A minibinder against a DUF3081 domain-containing protein

The target is a DUF3081 domain-containing protein, or possibly one domain of it, from an unclassified member of the Caudoviricetes.

Target sequence: MREQLLKLLNRFIYGTEELHTTGEGDSEIWTIISTHREKTLVTVEFQKHRIYLYNHLGDKYYFDHPETEAELGNLVTFIITTKR

Starting design, 71 residues: GPLTEEELKEAREEMVSIFAGYFRAAPGEEIHIQFKDDTATKTVNGVSKTYSLEEANKPLDKILEYYEANN

In silico complex, binder last:
Amino acid sequence: MREQLLKLLNRFIYGTEELHTTGEGDSEIWTIISTHREKTLVTVEFQKHRIYLYNHLGDKYYFDHPETEAELGNLVTFIITTKR
Amino acid sequence: GPLTEEELKEAREEMVSIFAGYFRAAPGEEIHIQFKDDTATKTVNGVSKTYSLEEANKPLDKILEYYEANN
């Protein structure tokens, strides 16, 4: 699921953005940055039981791990919506 | 048939517009979002509201089909 999530999310990363990953296993962090605006748009933190998301407006969300392709797609949609 | 560039852009904007309307956050609150089937449940301070994602899933399905066809 996480590899598929990363592949799909990369399709929505614009040329003025970069997606960076750090960590491994149950404690991985993804950041999407705007190179033009020189700021982090969203941070996604993977933990054993949940996924946390922090956007550039200071909003904090958390999700259950996606278990289906539909849930994975909905999570991608949420990420690209909130990174605007 | 496959989406044109303009149709792909329109599907992305529609998808984003639907989600933005559902999931506004309040400052300083942690918001739990649970996706299940064609629904999303937003929980804030123990209060839950469920939204249908049926309309958002239509443009998402078109986008996914486009990327699979252009693999």

All structures and binding changes described here are computational predictions, not measurements.

The binder's first strand pairs with a target strand, with backbone hydrogen bonds running from Ile31 and Ile33 to the target's Lys60–Tyr62 segment. Binder Phe19, Phe23, Ile33 and Phe35 gather around Phe78, which projects from a target helix. The binder's second helix reaches another helical patch, formed by target Leu8, Arg11 and Phe12. Each variant is made from, and compared with, the best design so far, called the incumbent.

1. I31V shortens a first-strand residue that rests against target Tyr61 and pairs with the backbone of Lys60 and Tyr62. Predicted binding goes up, and this variant becomes the incumbent. Valine keeps all these interactions, while binder Ile33 loses touch with target Phe78. Both side chains are β-branched and suit a strand, and the contacts do not explain the gain.

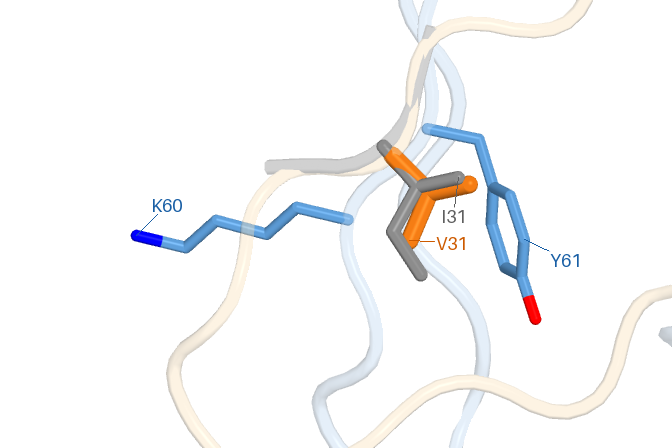
I31V beside target Lys60 and Tyr61, with the old side chain in gray, the new one in orange and target residues in blue. In every panel, a dashed line is a polar contact in that particular model; a bond that most other predictions lack is treated as absent in the text.

2. K36R exchanges one positive side chain for another in the first strand, where lysine only grazes target Glu71. The swap is expected to leave an equally good binder, and the incumbent stands. Arg36 makes a backbone hydrogen bond to target Asn74, which apparently adds little.

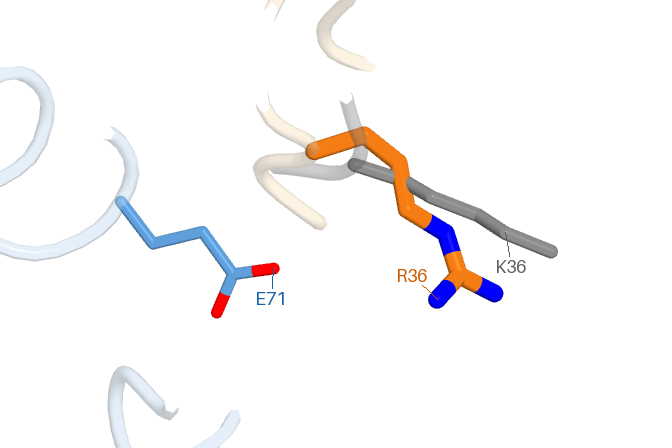
K36R beside target Glu71.

3. F35Y adds a hydroxyl to a first-strand ring lying against target Phe63, Glu71, Asn74 and Leu75. The computed effect on binding is detrimental, and the mutation is dropped. Tyrosine hydrogen-bonds to the Asn74 backbone and binder Ile33 regains target Phe78, but the Leu75 contact disappears. A polar tip probably fits poorly in this largely nonpolar site.

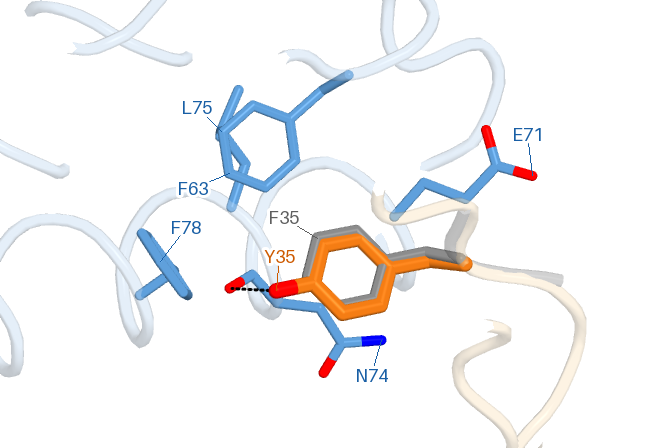
F35Y among target Phe63, Glu71, Asn74, Leu75 and Phe78.

4. L60S puts a small polar residue in the second helix, where leucine covers target Gly73. Predicted affinity is essentially unchanged, so the incumbent remains. Serine just brushes target Thr77. Binder Phe35 and Leu64 lose target Glu71 and Leu8, respectively, while the backbone of binder Lys36 bonds to target Asn74. The leucine seems to contribute little.

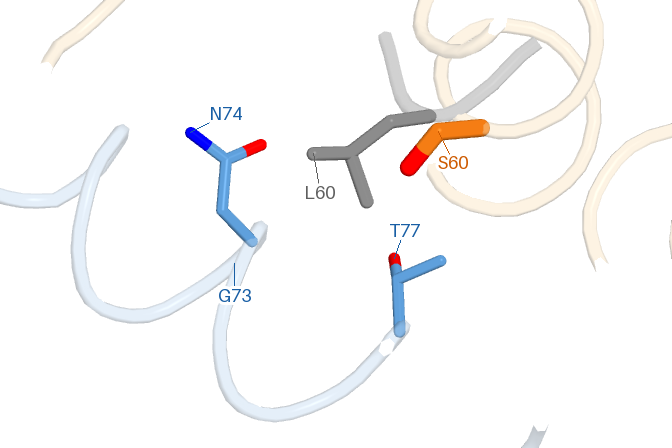
L60S near target Gly73, Asn74 and Thr77.

5. F19Y alters a first-helix ring that touches target Asn74, Thr77, Phe78 and Thr81. With it introduced, modelled affinity rises, and the incumbent becomes F19Y/I31V. Tyrosine retains Phe78 and Thr81, binder Ile33 recovers Phe78, and the backbone of binder Asp37 bonds to Asn74. Binder Arg12, Met15 and Leu60 lose some packing. The hydroxyl may suit the polar rim around Phe78, though it makes no evident hydrogen bond to the target here.

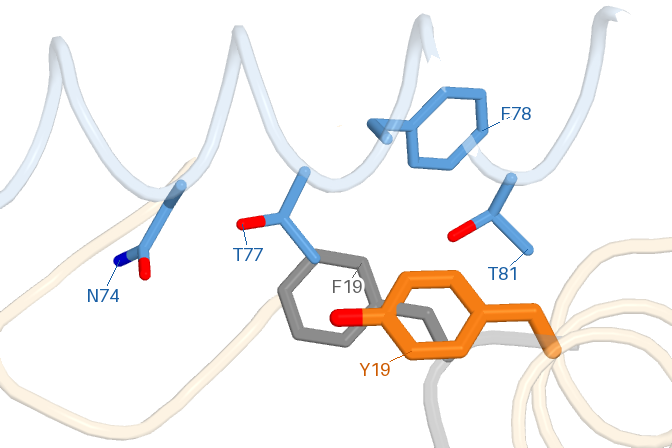
F19Y with target Asn74, Thr77, Phe78 and Thr81.

6. E29D shortens an acidic loop residue that scarcely reaches target Lys60. Predicted binding stays put, and the mutation is not kept. Aspartate is similarly peripheral and carries the same charge, which probably explains the indifference. A new hydrogen bond from binder Asn57 to target Asn74 brings no clear benefit.

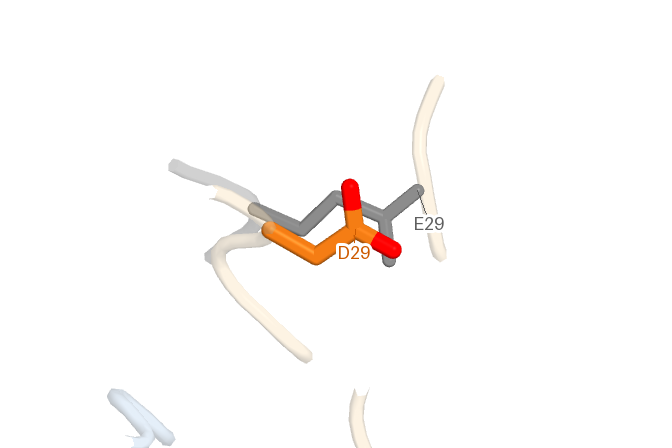
E29D, with no target residue near enough to be drawn.

7. V16Y enlarges a first-helix residue that contacts target Thr81 and Arg84. The resulting design is expected to bind about as well as the incumbent, which stays. Tyrosine adds target Ile80, binder Met15 regains target Thr77, and binder Tyr19 and Asn57 bond to target Asn74. Binder Phe35, however, parts from target Phe78, a loss that may offset these gains.

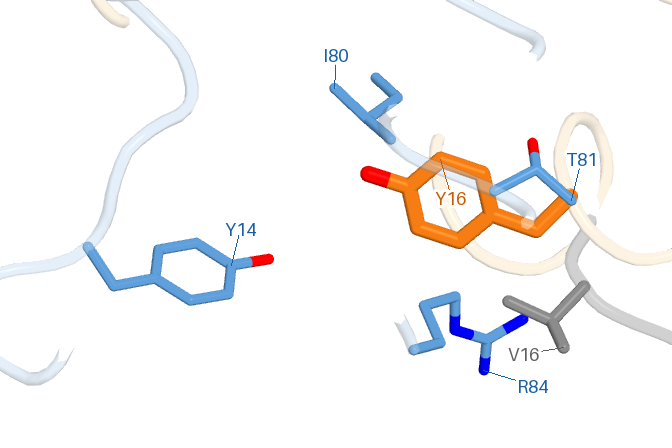
V16Y with target Tyr14, Ile80, Thr81 and Arg84.

8. I33K brings a charge into the first strand, where isoleucine nestles among target Tyr61, Phe63 and Phe78 and pairs with the Tyr62 backbone. The predicted effect is severely detrimental, and isoleucine stays. The variant cannot be placed reliably on the target, so its contacts are unknown. The likely cause is the cost of stripping water from a charge to bury it in an aromatic pocket.

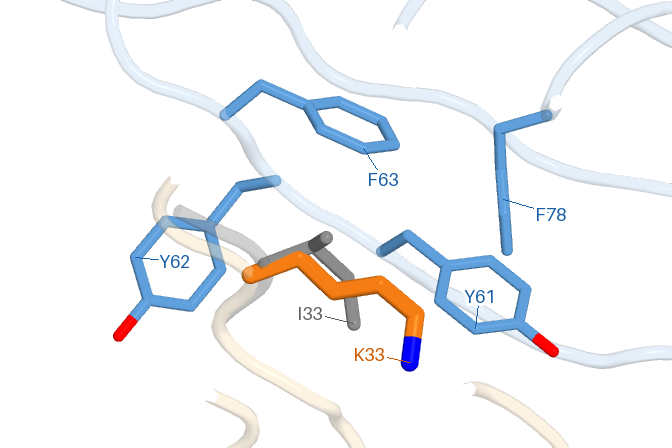
I33K with target Tyr61, Tyr62, Phe63 and Phe78.

9. F23Q replaces a loop residue whose ring meets target Phe78 and whose backbone bonds to target Tyr61. Computed affinity is greatly reduced, and the variant is set aside. Glutamine keeps both interactions and adds hydrogen bonds to target Thr81 and the Phe78 backbone, while binder Tyr22 replaces Tyr19 against Phe78. The polar bonds apparently cannot make up for the phenyl ring's nonpolar fit.

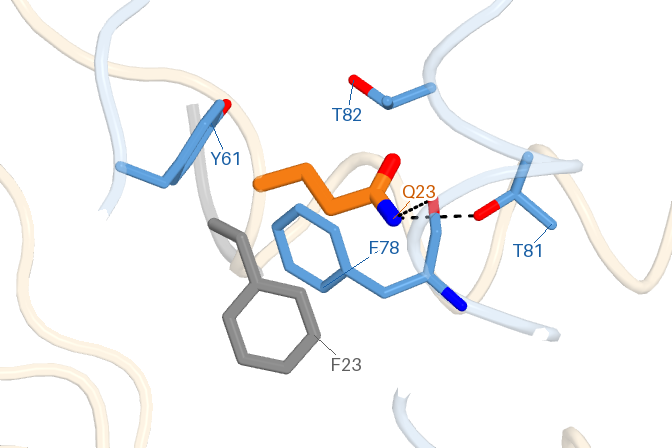
F23Q with target Tyr61, Phe78, Thr81 and Thr82.

10. I33R substitutes arginine for the strand isoleucine that touches target Tyr61, Phe63 and Phe78. With arginine in place, predicted affinity falls steeply, and the incumbent is retained. No dependable binding arrangement emerges. As with lysine, a long, charged side chain seems incompatible with this pocket.

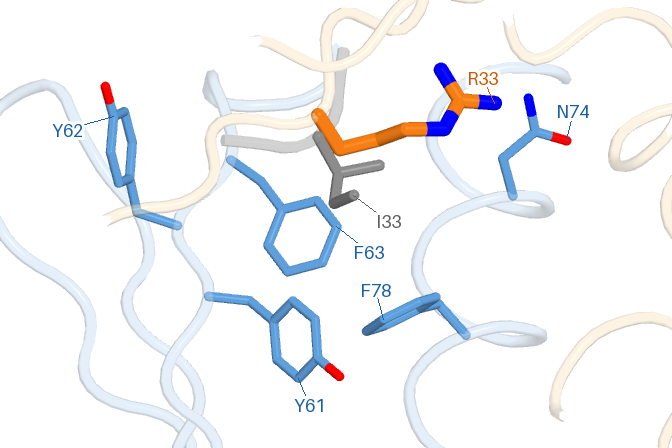
I33R with target Tyr61, Tyr62, Phe63, Asn74 and Phe78.

11. F23Y preserves the loop ring that lies on target Phe78 and gives it a hydroxyl. Modelled binding goes down sharply, so phenylalanine remains. Tyrosine still meets Phe78, but its backbone bond to target Tyr61 is gone, as are the bonds from binder Gln34 and Asp37 to the target. New contacts, including a salt bridge from binder Glu68 to target Arg11, do not compensate. Both replacements at position 23 separate binder Tyr19 from Phe78, suggesting that a polar group here disturbs the aromatic cluster.

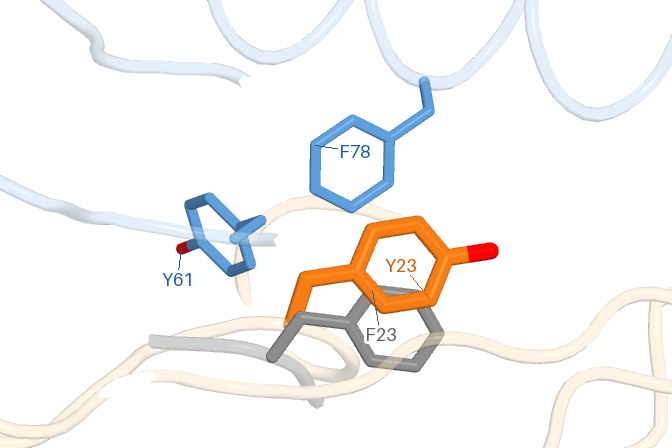
F23Y beside target Tyr61 and Phe78.

12. F35T places a small β-branched residue where the strand's phenylalanine spans target Phe63, Glu71, Asn74, Leu75 and Phe78. The swap is predicted to give a far weaker binder and is discarded. Threonine reaches only Asn74, and among other shifts binder His32 loses its bond to target Asp64. Threonine favors strands, but it probably leaves this hydrophobic site unfilled.

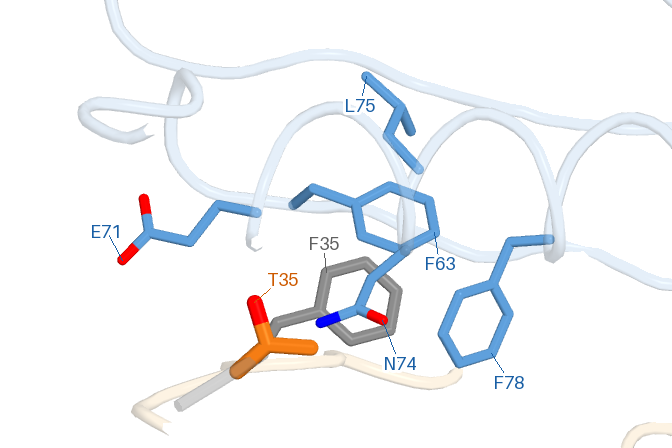
F35T among target Phe63, Glu71, Asn74, Leu75 and Phe78.

13. I33M offers an unbranched nonpolar side chain where isoleucine contacts target Tyr61, Phe63 and Phe78. The computed effect is unfavorable, and the incumbent holds. Methionine keeps Phe63, Phe78 and the backbone pairing with target Tyr62, but loses Tyr61. It is tolerated better than a charge, yet isoleucine's compact, branched shape likely fits the pocket and supports the strand better.

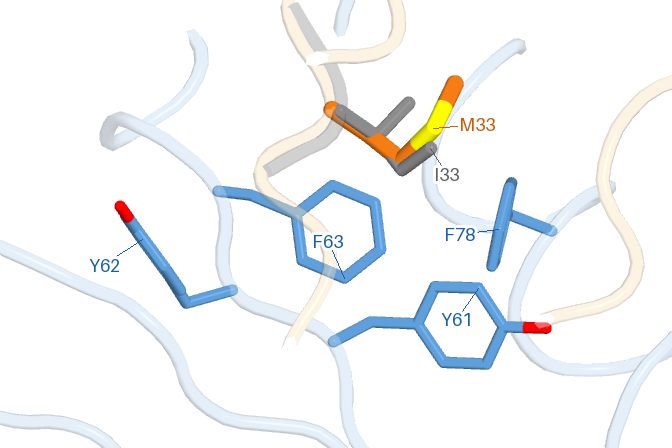
I33M with target Tyr61, Tyr62, Phe63 and Phe78.

14. R24P changes a loop residue in only glancing contact with target Tyr61. Predicted affinity improves, making F19Y/R24P/I31V the incumbent. Proline itself hardly engages the target. Binder Arg12 and Met15 now meet target Phe12, and Met15 also reaches Thr77, while binder Val16, Phe35 and Asp37 lose contact with target Arg84, Glu71 and Asn74, respectively. The benefit is probably indirect: proline restricts the backbone and may steady the loop carrying Phe23.

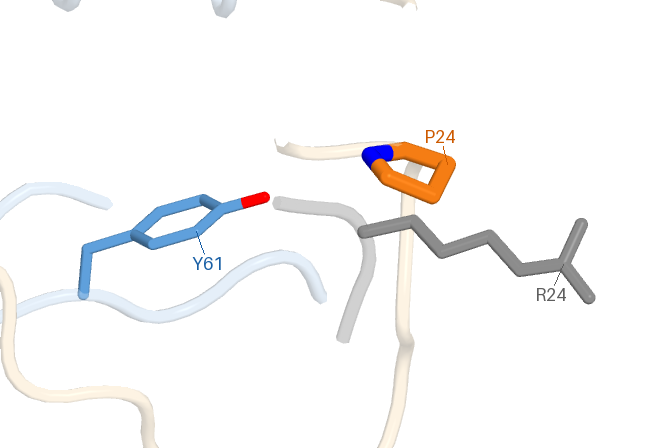
R24P beside target Tyr61.

15. Y67M replaces a second-helix tyrosine that leans on target Arg11 and Phe12 and hydrogen-bonds to the Arg11 backbone. With methionine introduced, modelled affinity falls a long way, and tyrosine is kept. Methionine touches target Leu8 and Arg11 but gives up both the hydrogen bond and Phe12, which plausibly explains the drop. Binder Glu68 also comes near the like charge of target Glu69.

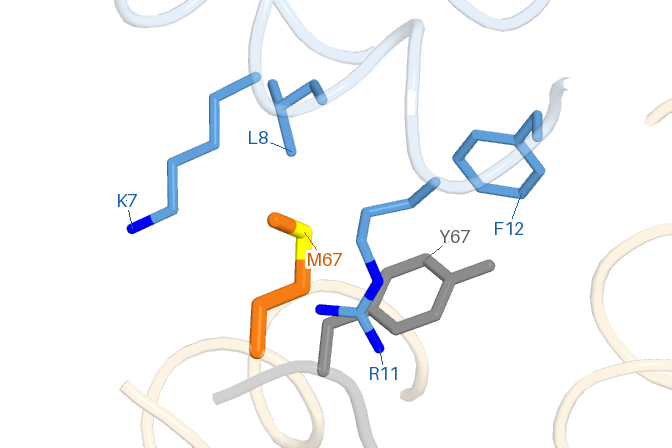
Y67M with target Lys7, Leu8, Arg11 and Phe12.

16. L60F enlarges the second-helix leucine that sits over target Gly73. Predicted binding goes down, and the mutation is not carried forward. The ring adds target Leu8 and Phe12, but binder Tyr67 loses Phe12, and the backbone bonds of binder Ala26 and Val31 to target Asp59 and Lys60 disappear. Since serine is tolerated here, the trouble may be excess bulk that shifts the binder.

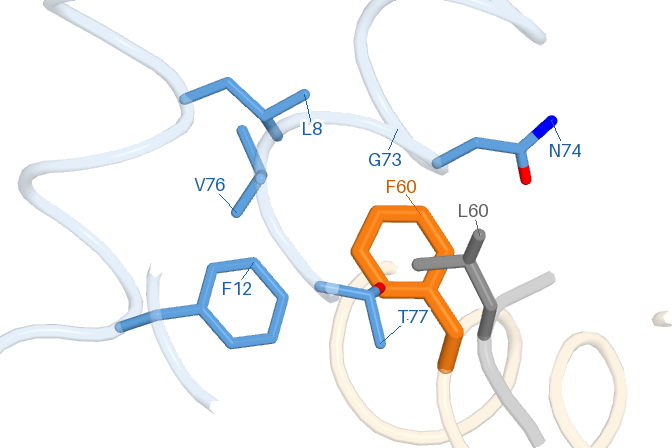
L60F with target Leu8, Phe12, Gly73, Asn74, Val76 and Thr77.

17. Y67Q puts an amide in place of the phenol that contacts target Phe12 and Arg11, including the latter's backbone. The result is expected to be a much weaker binder, and the incumbent stands. Glutamine touches and hydrogen-bonds to Arg11 but misses Phe12, which binder Arg12 and Met15 also lose. Taken with methionine, this suggests that neither a flexible nonpolar chain nor a hydrogen bond alone can replace tyrosine.

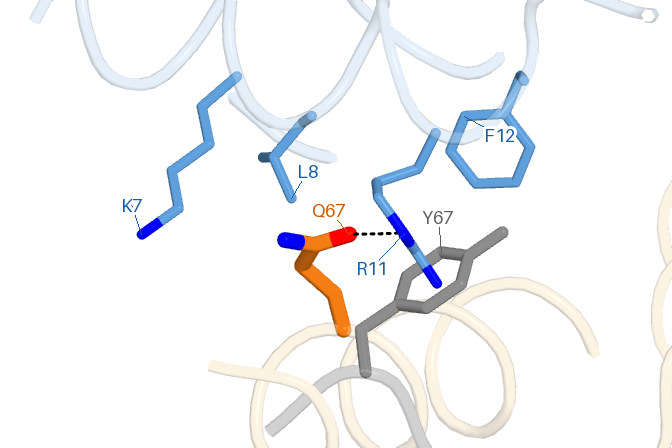
Y67Q with target Lys7, Leu8, Arg11 and Phe12.

The best design overall is F19Y/R24P/I31V. Its interface is modelled with confidence, and it is predicted to bind far better than the starting design.

Final sequence: GPLTEEELKEAREEMVSIYAGYFPAAPGEEVHIQFKDDTATKTVNGVSKTYSLEEANKPLDKILEYYEANN

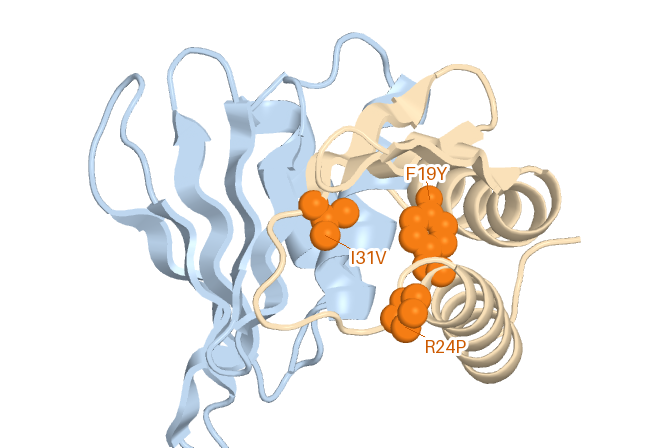
The final complex, with the target in pale blue, the binder in pale orange and the side chains changed by F19Y/R24P/I31V as orange spheres.

The predictions favor a binder that pairs its strand with target Lys60–Tyr62, surrounds target Phe78 with nonpolar surface, and holds the Arg11–Phe12 patch. On the binder, this calls for branched, hydrophobic isoleucine at 33, phenylalanine at 23 and 35, and tyrosine at 67. Around these, the preferences are valine at 31, tyrosine at 19 and proline at 24, while positions 16, 29 and 36 are indifferent to the mutations tried. The changes to avoid are positive charge or a flexible chain at 33, polar groups at 23 and 35, loss of the ring at 35 or 67, and extra bulk at 60. Added contacts elsewhere are not predicted to repay disruption of these central sites.